# A minibinder for Regulator of ribonuclease activity A

The target is Regulator of ribonuclease activity A: MKYDTSDLCDIYHEEVNVVEPLFSNFGGRTSFGGKITTVKCFEDNGLLFDLLEENGLGRVLVVDGGGSVRRALINAELAELALKNEWEGIVVYGAVRQVDDLAELDIGIQAMAAIPVGAADEGVGESDIRVNFGGVTFFSGDHLYADNTGIILSEDPLDIE

The starting binder, our first reference, is: MTTSEHLAQAREALAGMAADPLAAFRRIGAHDDAAFLLLFGARHSPEASPEEIEHMERDLEQFEEVFKEFGERQRELRR

Co-folded model of the target and the binder:
């Protein structure tokens, strides 16, 4: 599905929250959206492996990494797993690595920065809790829409024809 | 600071949000994050009682209403 966040903001301005422009797309899918699952983790991507092994059709993973760009939370292995399980995309308040590999995958990957250093994988964190970044609060089950202009969030799915 | 004290600070920031909504959001979020860390620490501590953890969980549930009200007021301010 291709989304135009500028059009959606014009139509649904009273229903959407606009995420601050802190992110760039590192993935090969430039427009994506879906029902979000949230996770909070700090410089540790172990829980992301568990979540991205689930069926991801129509879903977007929203990762609150605390804004740390010291270690990448998303790598090529995780992105390949997400694609295999049909995730629409990943939004990371944090960093990614192996970005040349990410760019070849048909999945959306919005993140703050790229860094070549990897995270720990001990599984520290928590999923399905509210996360706050970019001037917006994300609740699991909210609906996210993203393109290269930006990211918006709504409590209910927007009527897209 | 306890989870209840963080919640009280978040409610104070919500009440004053009209003067500077972005600053209010940041304050509410900082208290929410701090409260979550307290709960996370308690869940991984052998010394925390189930009753203490349940109290913290109730406090963190109330942050949801704070953020939903913040979003509603922010959308009204855009009118």
């Amino acid at each position: 599905m291709k989304y135009d966040t500028s059009d959606l903001c014009d139509i649904y301005h009273e229903e959407v929250n606009v995420v601050e422009p802190l992110f760039s797309n590192f993935g090969g899918r430039t427009s994506f959206g879906g029902k979000i699952t949230t996770v909070k983790c700090f410089e540790d991507n172990g829980l992301l492996f568990d979540l991205l092994e689930e069926n991801g059709l129509g879903r977007v993973l929203v990762v609150d990494g605390g804004g740390s760009v010291r270690r990448a939370l998303i790598n090529a292995e995780l992105a390949e797993l997400a694609l295999k399980n049909e995730w629409e995309g990943i939004v990371v308040y944090g960093a990614v690595r192996q970005v040349d590999d990410l760019a070849e995958l048909d999945i959306g990957i919005q993140a703050m920065a790229a860094i070549p250093v990897g995270a720990a994988d001990e599984g520290v964190g928590e999923s399905d809790i509210r996360v706050n970044f970019g001037g917006v609060t994300f609740f699991s089950g909210d609906h996210l829409y993203a393109d290269n202009t930006g990211i918006i969030l709504s409590e209910d799915p927007l009527d897209i024809e | 600071m306890t989870t209840s004290e963080h919640l009280a600070q978040a409610r104070e920031a919500l009440a004053g949000m009209a003067a500077d909504p972005l600053a209010a959001f940041r304050r509410i979020g900082a208290h929410d994050d701090a409260a979550f860390l307290l709960l996370f620490g308690a869940r991984h501590s052998p010394e925390a009682s189930p009753e203490e953890i349940e109290h913290m969980e109730r406090d963190l549930e109330q942050f949801e209403e704070v953020f939903k009200e913040f979003g509603e007021r922010q959308r009204e301010l855009r009118r």

Every gain, loss or lack of change described here is a computational estimate, as is every structure; none is measured.

## Helices 2 and 3 against the target's strands

The first mutant changes aspartate 32 to glycine in binder helix 2 and is predicted to bind much more weakly. Asp32 forms a salt bridge with target Arg130 and a hydrogen bond to target Asn132. Glycine has no side chain to do either, and the mutant cannot be placed reliably.

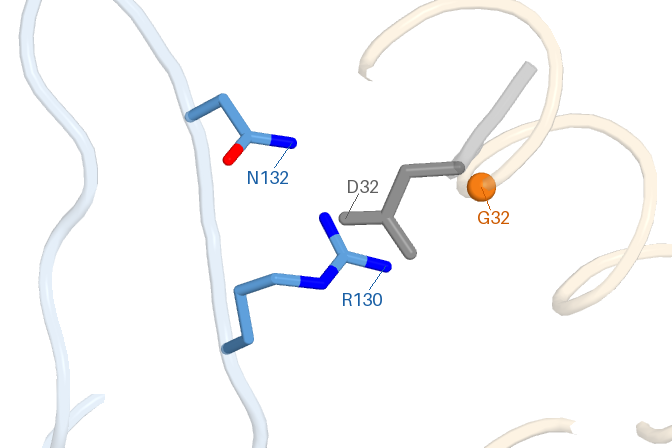
Aspartate 32 to glycine near target Arg130 and Asn132, with the old side chain gray, the new residue orange and the target blue. Throughout, dashed lines are the polar contacts of just the one model drawn; a bond that most other predictions lack is treated as absent in the text.

Changing lysine 68 to arginine, in helix 3, is predicted to boost binding. Lysine simply rests against target Phe139. Arginine keeps that contact, lies against target Glu155 and forms salt bridges with both Asp142 and Glu155. Its broad guanidinium group probably spans these acids better than a single amine can. This mutant becomes the reference.

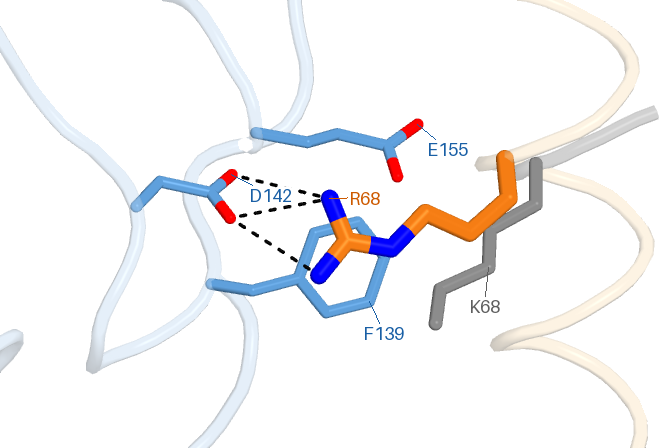
Lysine 68 to arginine, with target Phe139, Asp142 and Glu155.

Next door, phenylalanine 67 to leucine is predicted to be strongly beneficial. The ring touches target Arg130, Asn132, Thr137 and Phe139, whereas leucine touches only Arg130 and Thr137. However, binder Asp32 now packs against Arg130, and binder Asp33 and Gln74 gain hydrogen bonds to target Asn132 and the Gly135 backbone, respectively. The smaller side chain may let both helices seat better. Leu67 joins Arg68 in the reference.

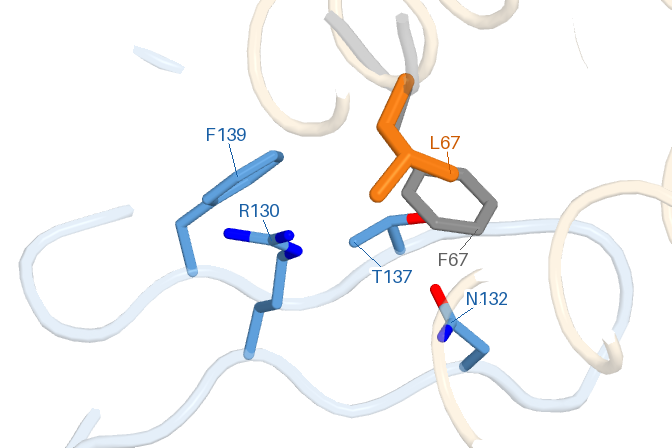
Phenylalanine 67 to leucine, with target Arg130, Asn132, Thr137 and Phe139.

## Helix 3 and the binder's tail

Mutating arginine 75 to phenylalanine, late in helix 3, is predicted to diminish binding sharply. Arg75 lies along Glu15, Val16 and Asn17 of a target loop, hydrogen bonding to Asn17 and the Glu14 backbone. A phenyl ring cannot donate these bonds, and no dependable binding mode emerges.

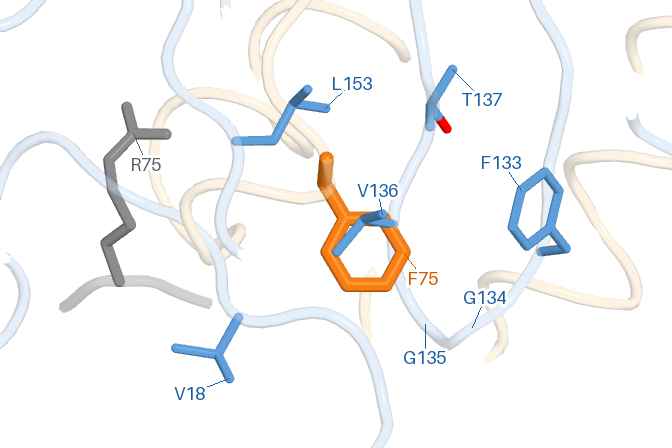
Arginine 75 to phenylalanine, overlaid on the reference pose, with target residues including Val18, Phe133 and Val136.

With leucine 67 to arginine, the design is predicted to bind far more weakly. Leucine's packing against target Arg130 and Thr137 gives way to an uncertain arrangement. A plausible cause is the long, positive side chain placed beside the equally positive Arg130.

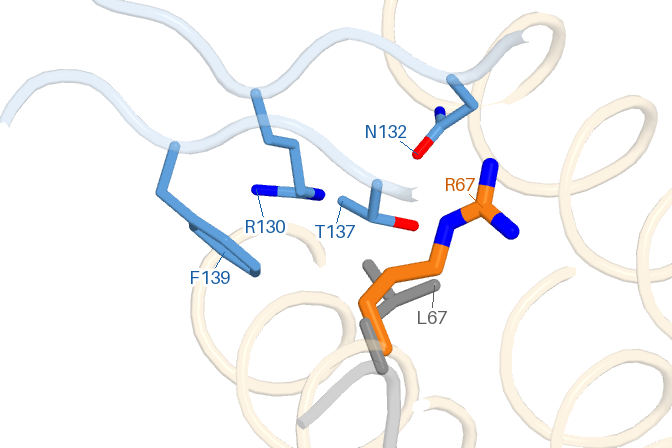
Leucine 67 to arginine, with target Arg130, Asn132, Thr137 and Phe139.

In the binder's tail, arginine 78 to leucine is predicted to be neutral. Arginine hydrogen bonds to the backbone of target His13 and Val16 and leans on Val18, while leucine only grazes the two valines. Binder Arg75 gains a salt bridge with target Glu155, which may compensate. The reference keeps Arg78.

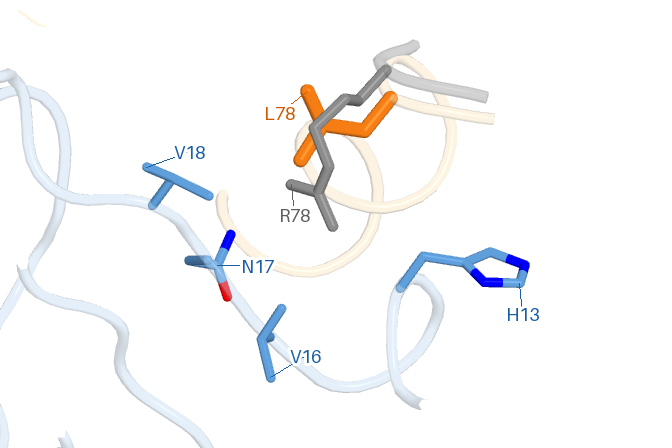
Arginine 78 to leucine, with target His13, Val16, Asn17 and Val18.

## Around target Asn17 and Asn132

The next mutant combines glycine 29 to serine in helix 2 with glutamine 74 to valine in helix 3, and is predicted to bind much more weakly. Serine presses against target Asn132, which glycine hardly reaches. Valine forfeits glutamine's hydrogen bonds to target Asn17 and the Gly135 backbone, and binder Gly71 and Arg75 also lose contacts with Asn17. That damaged polar network could explain the drop, but the two mutations cannot be separated here.

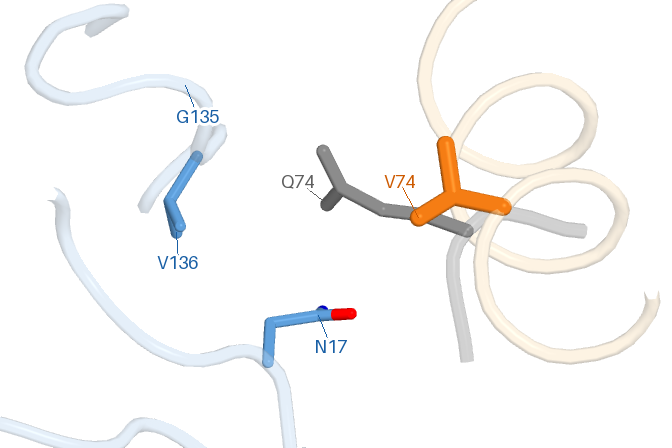
Glutamine 74 to valine, with target Asn17, Gly135 and Val136.

Arginine 75 to aspartate is predicted to be severely deleterious. Of the target loop that arginine follows, aspartate merely brushes Asn17, and binder Gly71 and Gln74 lose their hydrogen bonds to the target. A short acid seems poorly suited to a loop bearing Glu14 and Glu15.

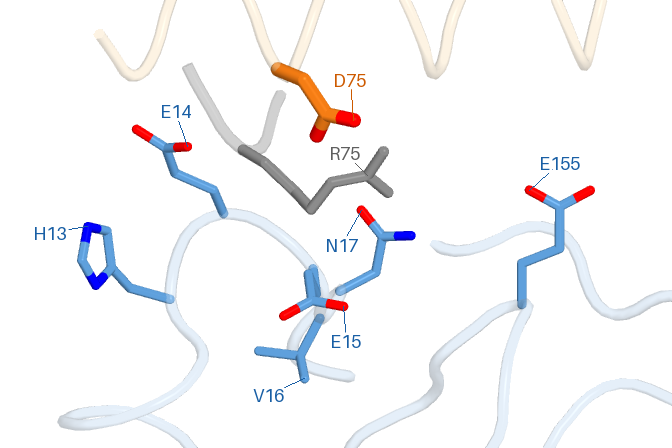
Arginine 75 to aspartate, with target His13 through Asn17 and Glu155.

Together, glycine 29 to glutamine and phenylalanine 63 to aspartate are predicted to diminish binding. Gln29 adds packing and a backbone hydrogen bond at target Asn132, while position 63, in helix 3, only skims target Arg130 with either side chain. Contacts elsewhere are both gained and lost, the losses including binder Arg68's salt bridge to target Glu155 and Arg75's bond to the target Glu14 backbone. This pair alone does not show which mutation is responsible.

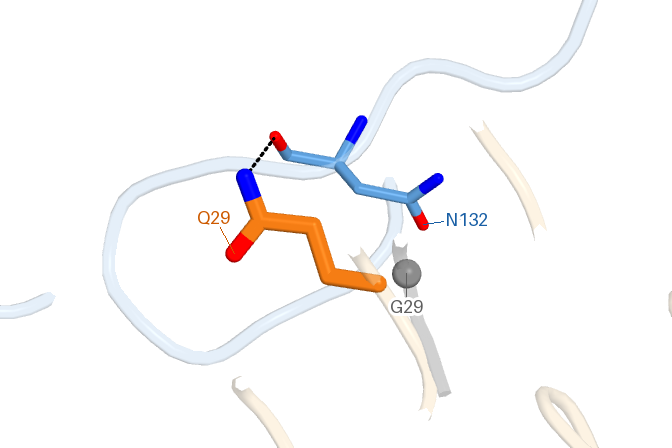
Glycine 29 to glutamine, with target Asn132.

A large loss of binding is predicted for glycine 71 to valine. This part of helix 3 approaches closely enough for its backbone to hydrogen bond to target Asn17. The mutant has no trustworthy placement, probably because a branched side chain obstructs that approach.

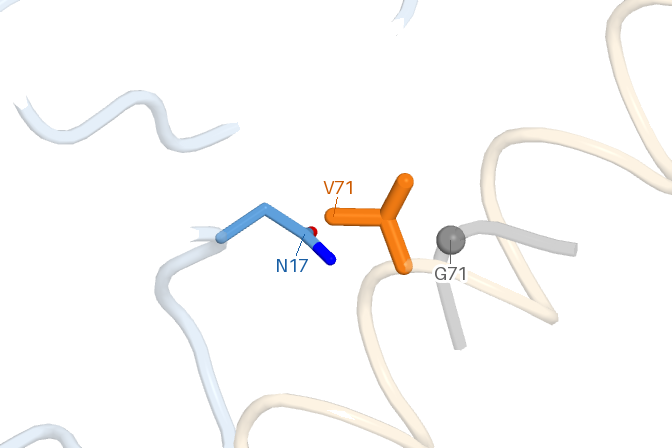
Glycine 71 to valine, overlaid on the reference pose, with target Asn17.

## The binder's charged contacts

The mutant carrying arginine 68 to methionine is predicted to bind more weakly. Methionine still meets target Phe139 but cannot form salt bridges with Asp142 and Glu155, and binder Gln74 loses its hydrogen bonds too. Arginine's advantage therefore appears to come from engaging the acids as well as the ring.

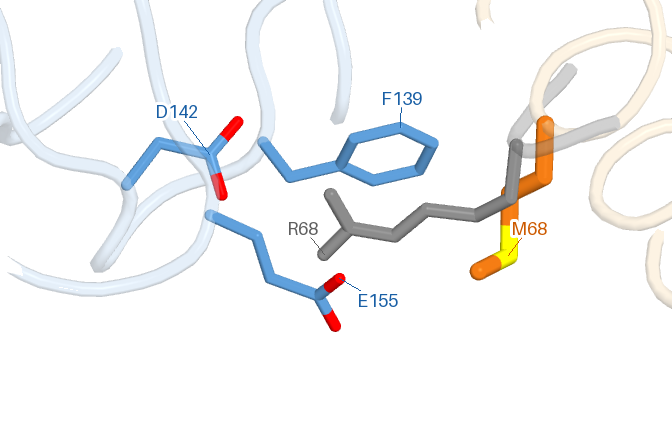
Arginine 68 to methionine, with target Phe139, Asp142 and Glu155.

Aspartate 32 to glutamate is predicted to diminish binding greatly. The charge is unchanged, yet no convincing complex results. One extra methylene presumably carries the carboxylate past the point where it can engage target Arg130 and Asn132 together.

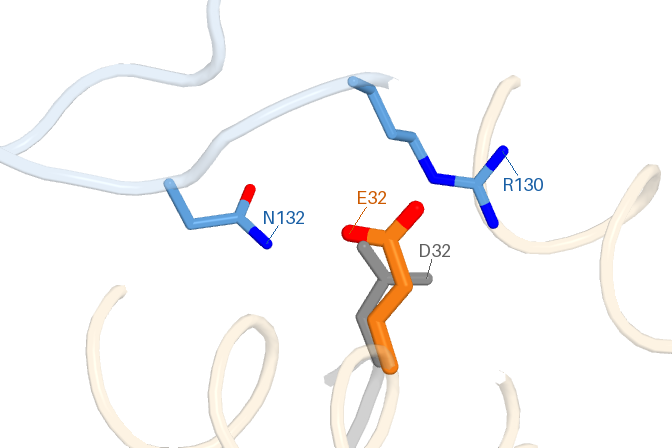
Aspartate 32 to glutamate, overlaid on the reference pose, with target Arg130 and Asn132.

Changing arginine 75 to valine is predicted to be highly deleterious. Valine makes no lasting contact with the target, and the binder shifts position. It is likely too short and nonpolar to replace arginine along target Glu14 through Asn17.

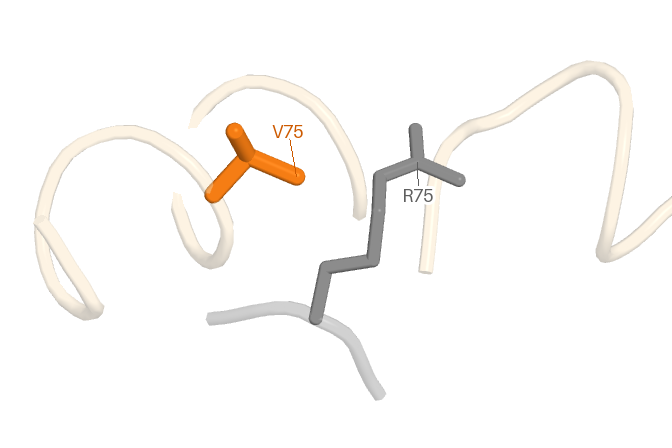
Arginine 75 to valine, with the reference binder overlaid on the mutant's pose.

For arginine 75 to alanine, the prediction is much weaker binding. Alanine touches target Glu14 but makes none of arginine's hydrogen bonds, and binder Gln74 lets go of target Gly135. Because alanine is unlikely to clash, the result suggests that arginine's own interactions matter.

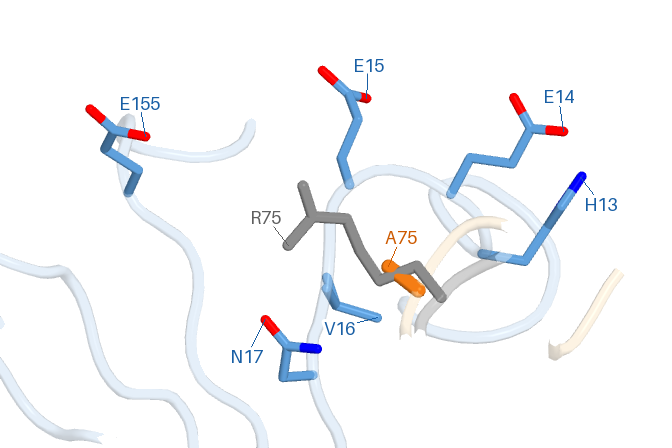
Arginine 75 to alanine, with target His13 through Asn17 and Glu155.

## The face of helix 2 and the target's acidic loop

Phenylalanine 25 to glutamine, in helix 2, is predicted to leave binding about the same. The ring covers target Asn132, Phe133, Gly135 and Val136. Glutamine keeps the last two and hydrogen bonds to the Val136 backbone, while binder Arg26 and Arg75 gain salt bridges with target Glu20 and Glu155. Polar contacts may offset the lost packing. Phe25 stays in the reference.

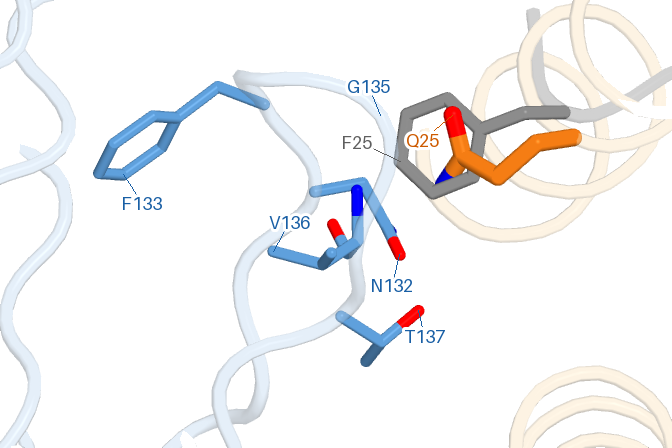
Phenylalanine 25 to glutamine, with target Asn132, Phe133, Gly135, Val136 and Thr137.

A mutant with both arginine 26 to glutamate and phenylalanine 36 to glutamine is predicted to bind more tightly. Arg26 only grazes target Glu20, and Glu26 has no persistent partner. Further along helix 2, position 36 trades packing against target Glu126 and Ile129 for a hydrogen bond to the Arg130 backbone. An amide may suit this exposed backbone, although neither mutation is tested alone. Both enter the reference.

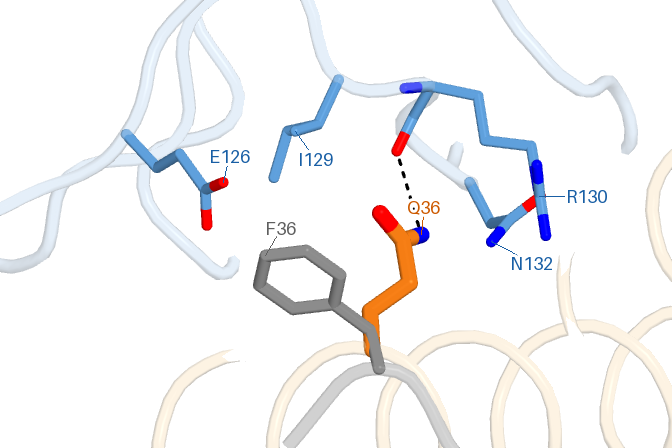
Phenylalanine 36 to glutamine, with target Glu126, Ile129, Arg130 and Asn132.

Aspartate 32 to glutamine is predicted to be strongly deleterious. Glutamine is longer and uncharged, so it cannot keep the salt bridge with target Arg130, and the binder's placement becomes uncertain. Taken with glycine and glutamate, this suggests that the site needs both aspartate's length and its charge.

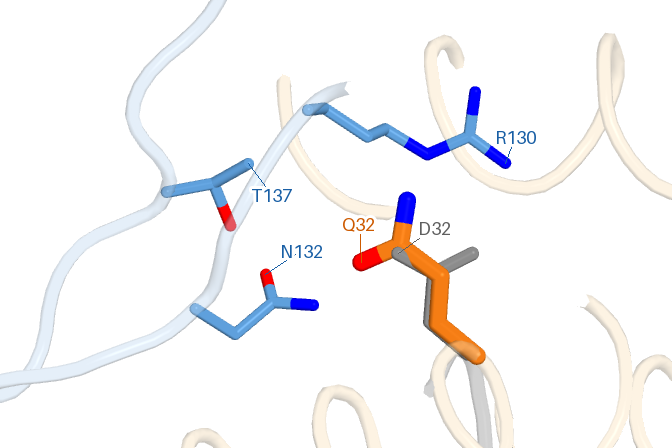
Aspartate 32 to glutamine, overlaid on the reference pose, with target Arg130, Asn132 and Thr137.

On its own, glycine 29 to glutamine is predicted to diminish binding. Glutamine again lies against target Asn132 and bonds to its backbone, but binder Phe25 loses contact with target Phe133. The same loss occurs in both double mutants involving position 29, so a side chain here may nudge helix 2 out of place.

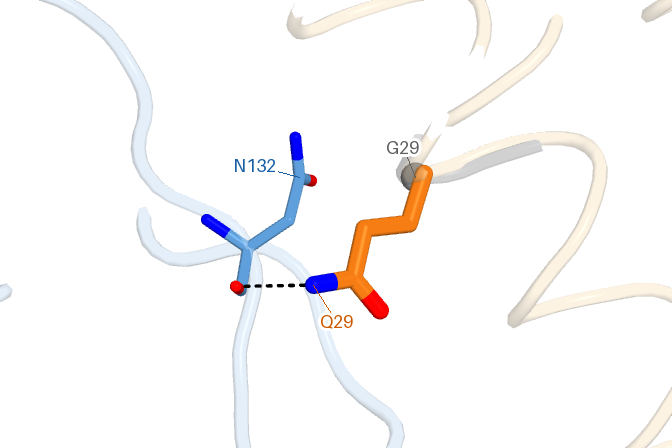
Glycine 29 to glutamine as a single mutation, with target Asn132.

Arginine 75 to lysine is predicted to be neutral. Lysine still follows target Glu15, Val16 and Asn17, with a hydrogen bond to the Glu15 backbone replacing those to Glu14 and Asn17. A long, positive hydrogen bond donor seems sufficient. The reference retains arginine.

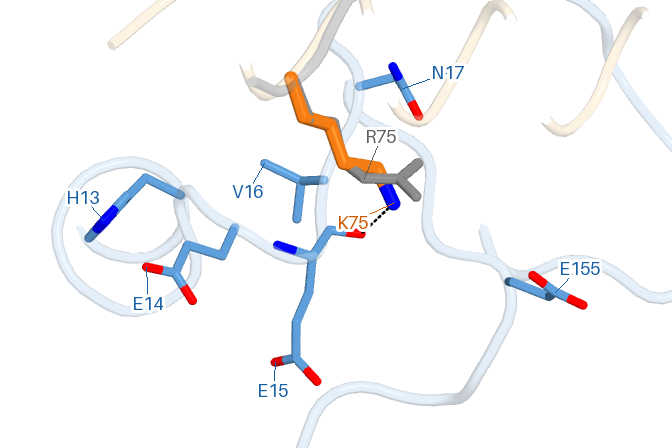
Arginine 75 to lysine, with target His13 through Asn17 and Glu155.

## What the target wants from a binder

The best design carries Glu26, Gln36, Leu67 and Arg68, and is predicted to bind far more tightly than the start, with a confidently modelled interface: MTTSEHLAQAREALAGMAADPLAAFERIGAHDDAAQLLLFGARHSPEASPEEIEHMERDLEQFEEVLREFGERQRELRR

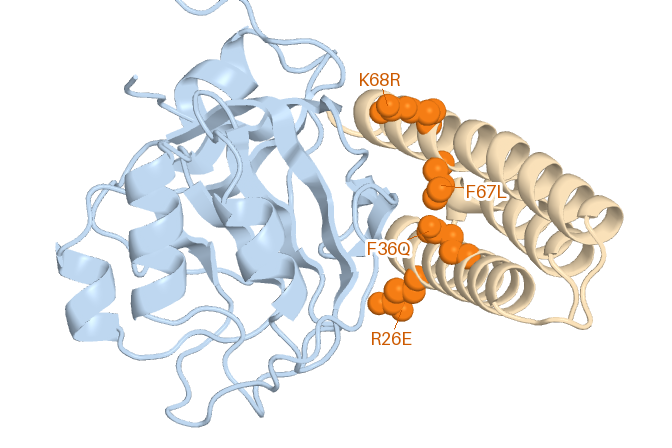
The final complex, with the target pale blue, the binder pale orange and side chains that differ from the start as orange spheres.

Against the target's strands, the predictions favor aspartate at binder position 32 for target Arg130 and Asn132, leucine at 67 against Arg130 and Thr137, and arginine at 68 for Phe139, Asp142 and the nearby Glu155. Along the target's Glu14 to Asn17 loop, they favor glycine at binder position 71 and arginine or lysine at 75. Binder Glu26 and Gln36 are supported only as a pair, and the case for keeping Gln74 also rests on a double mutant. Positions 25 and 78 tolerate glutamine and leucine, respectively.

The predictions argue against adding side chains at binder positions 29 or 71, lengthening or removing the one at 32, placing a ring or positive charge at 67, removing the charge at 68, and using short, acidic or nonpolar residues at 75.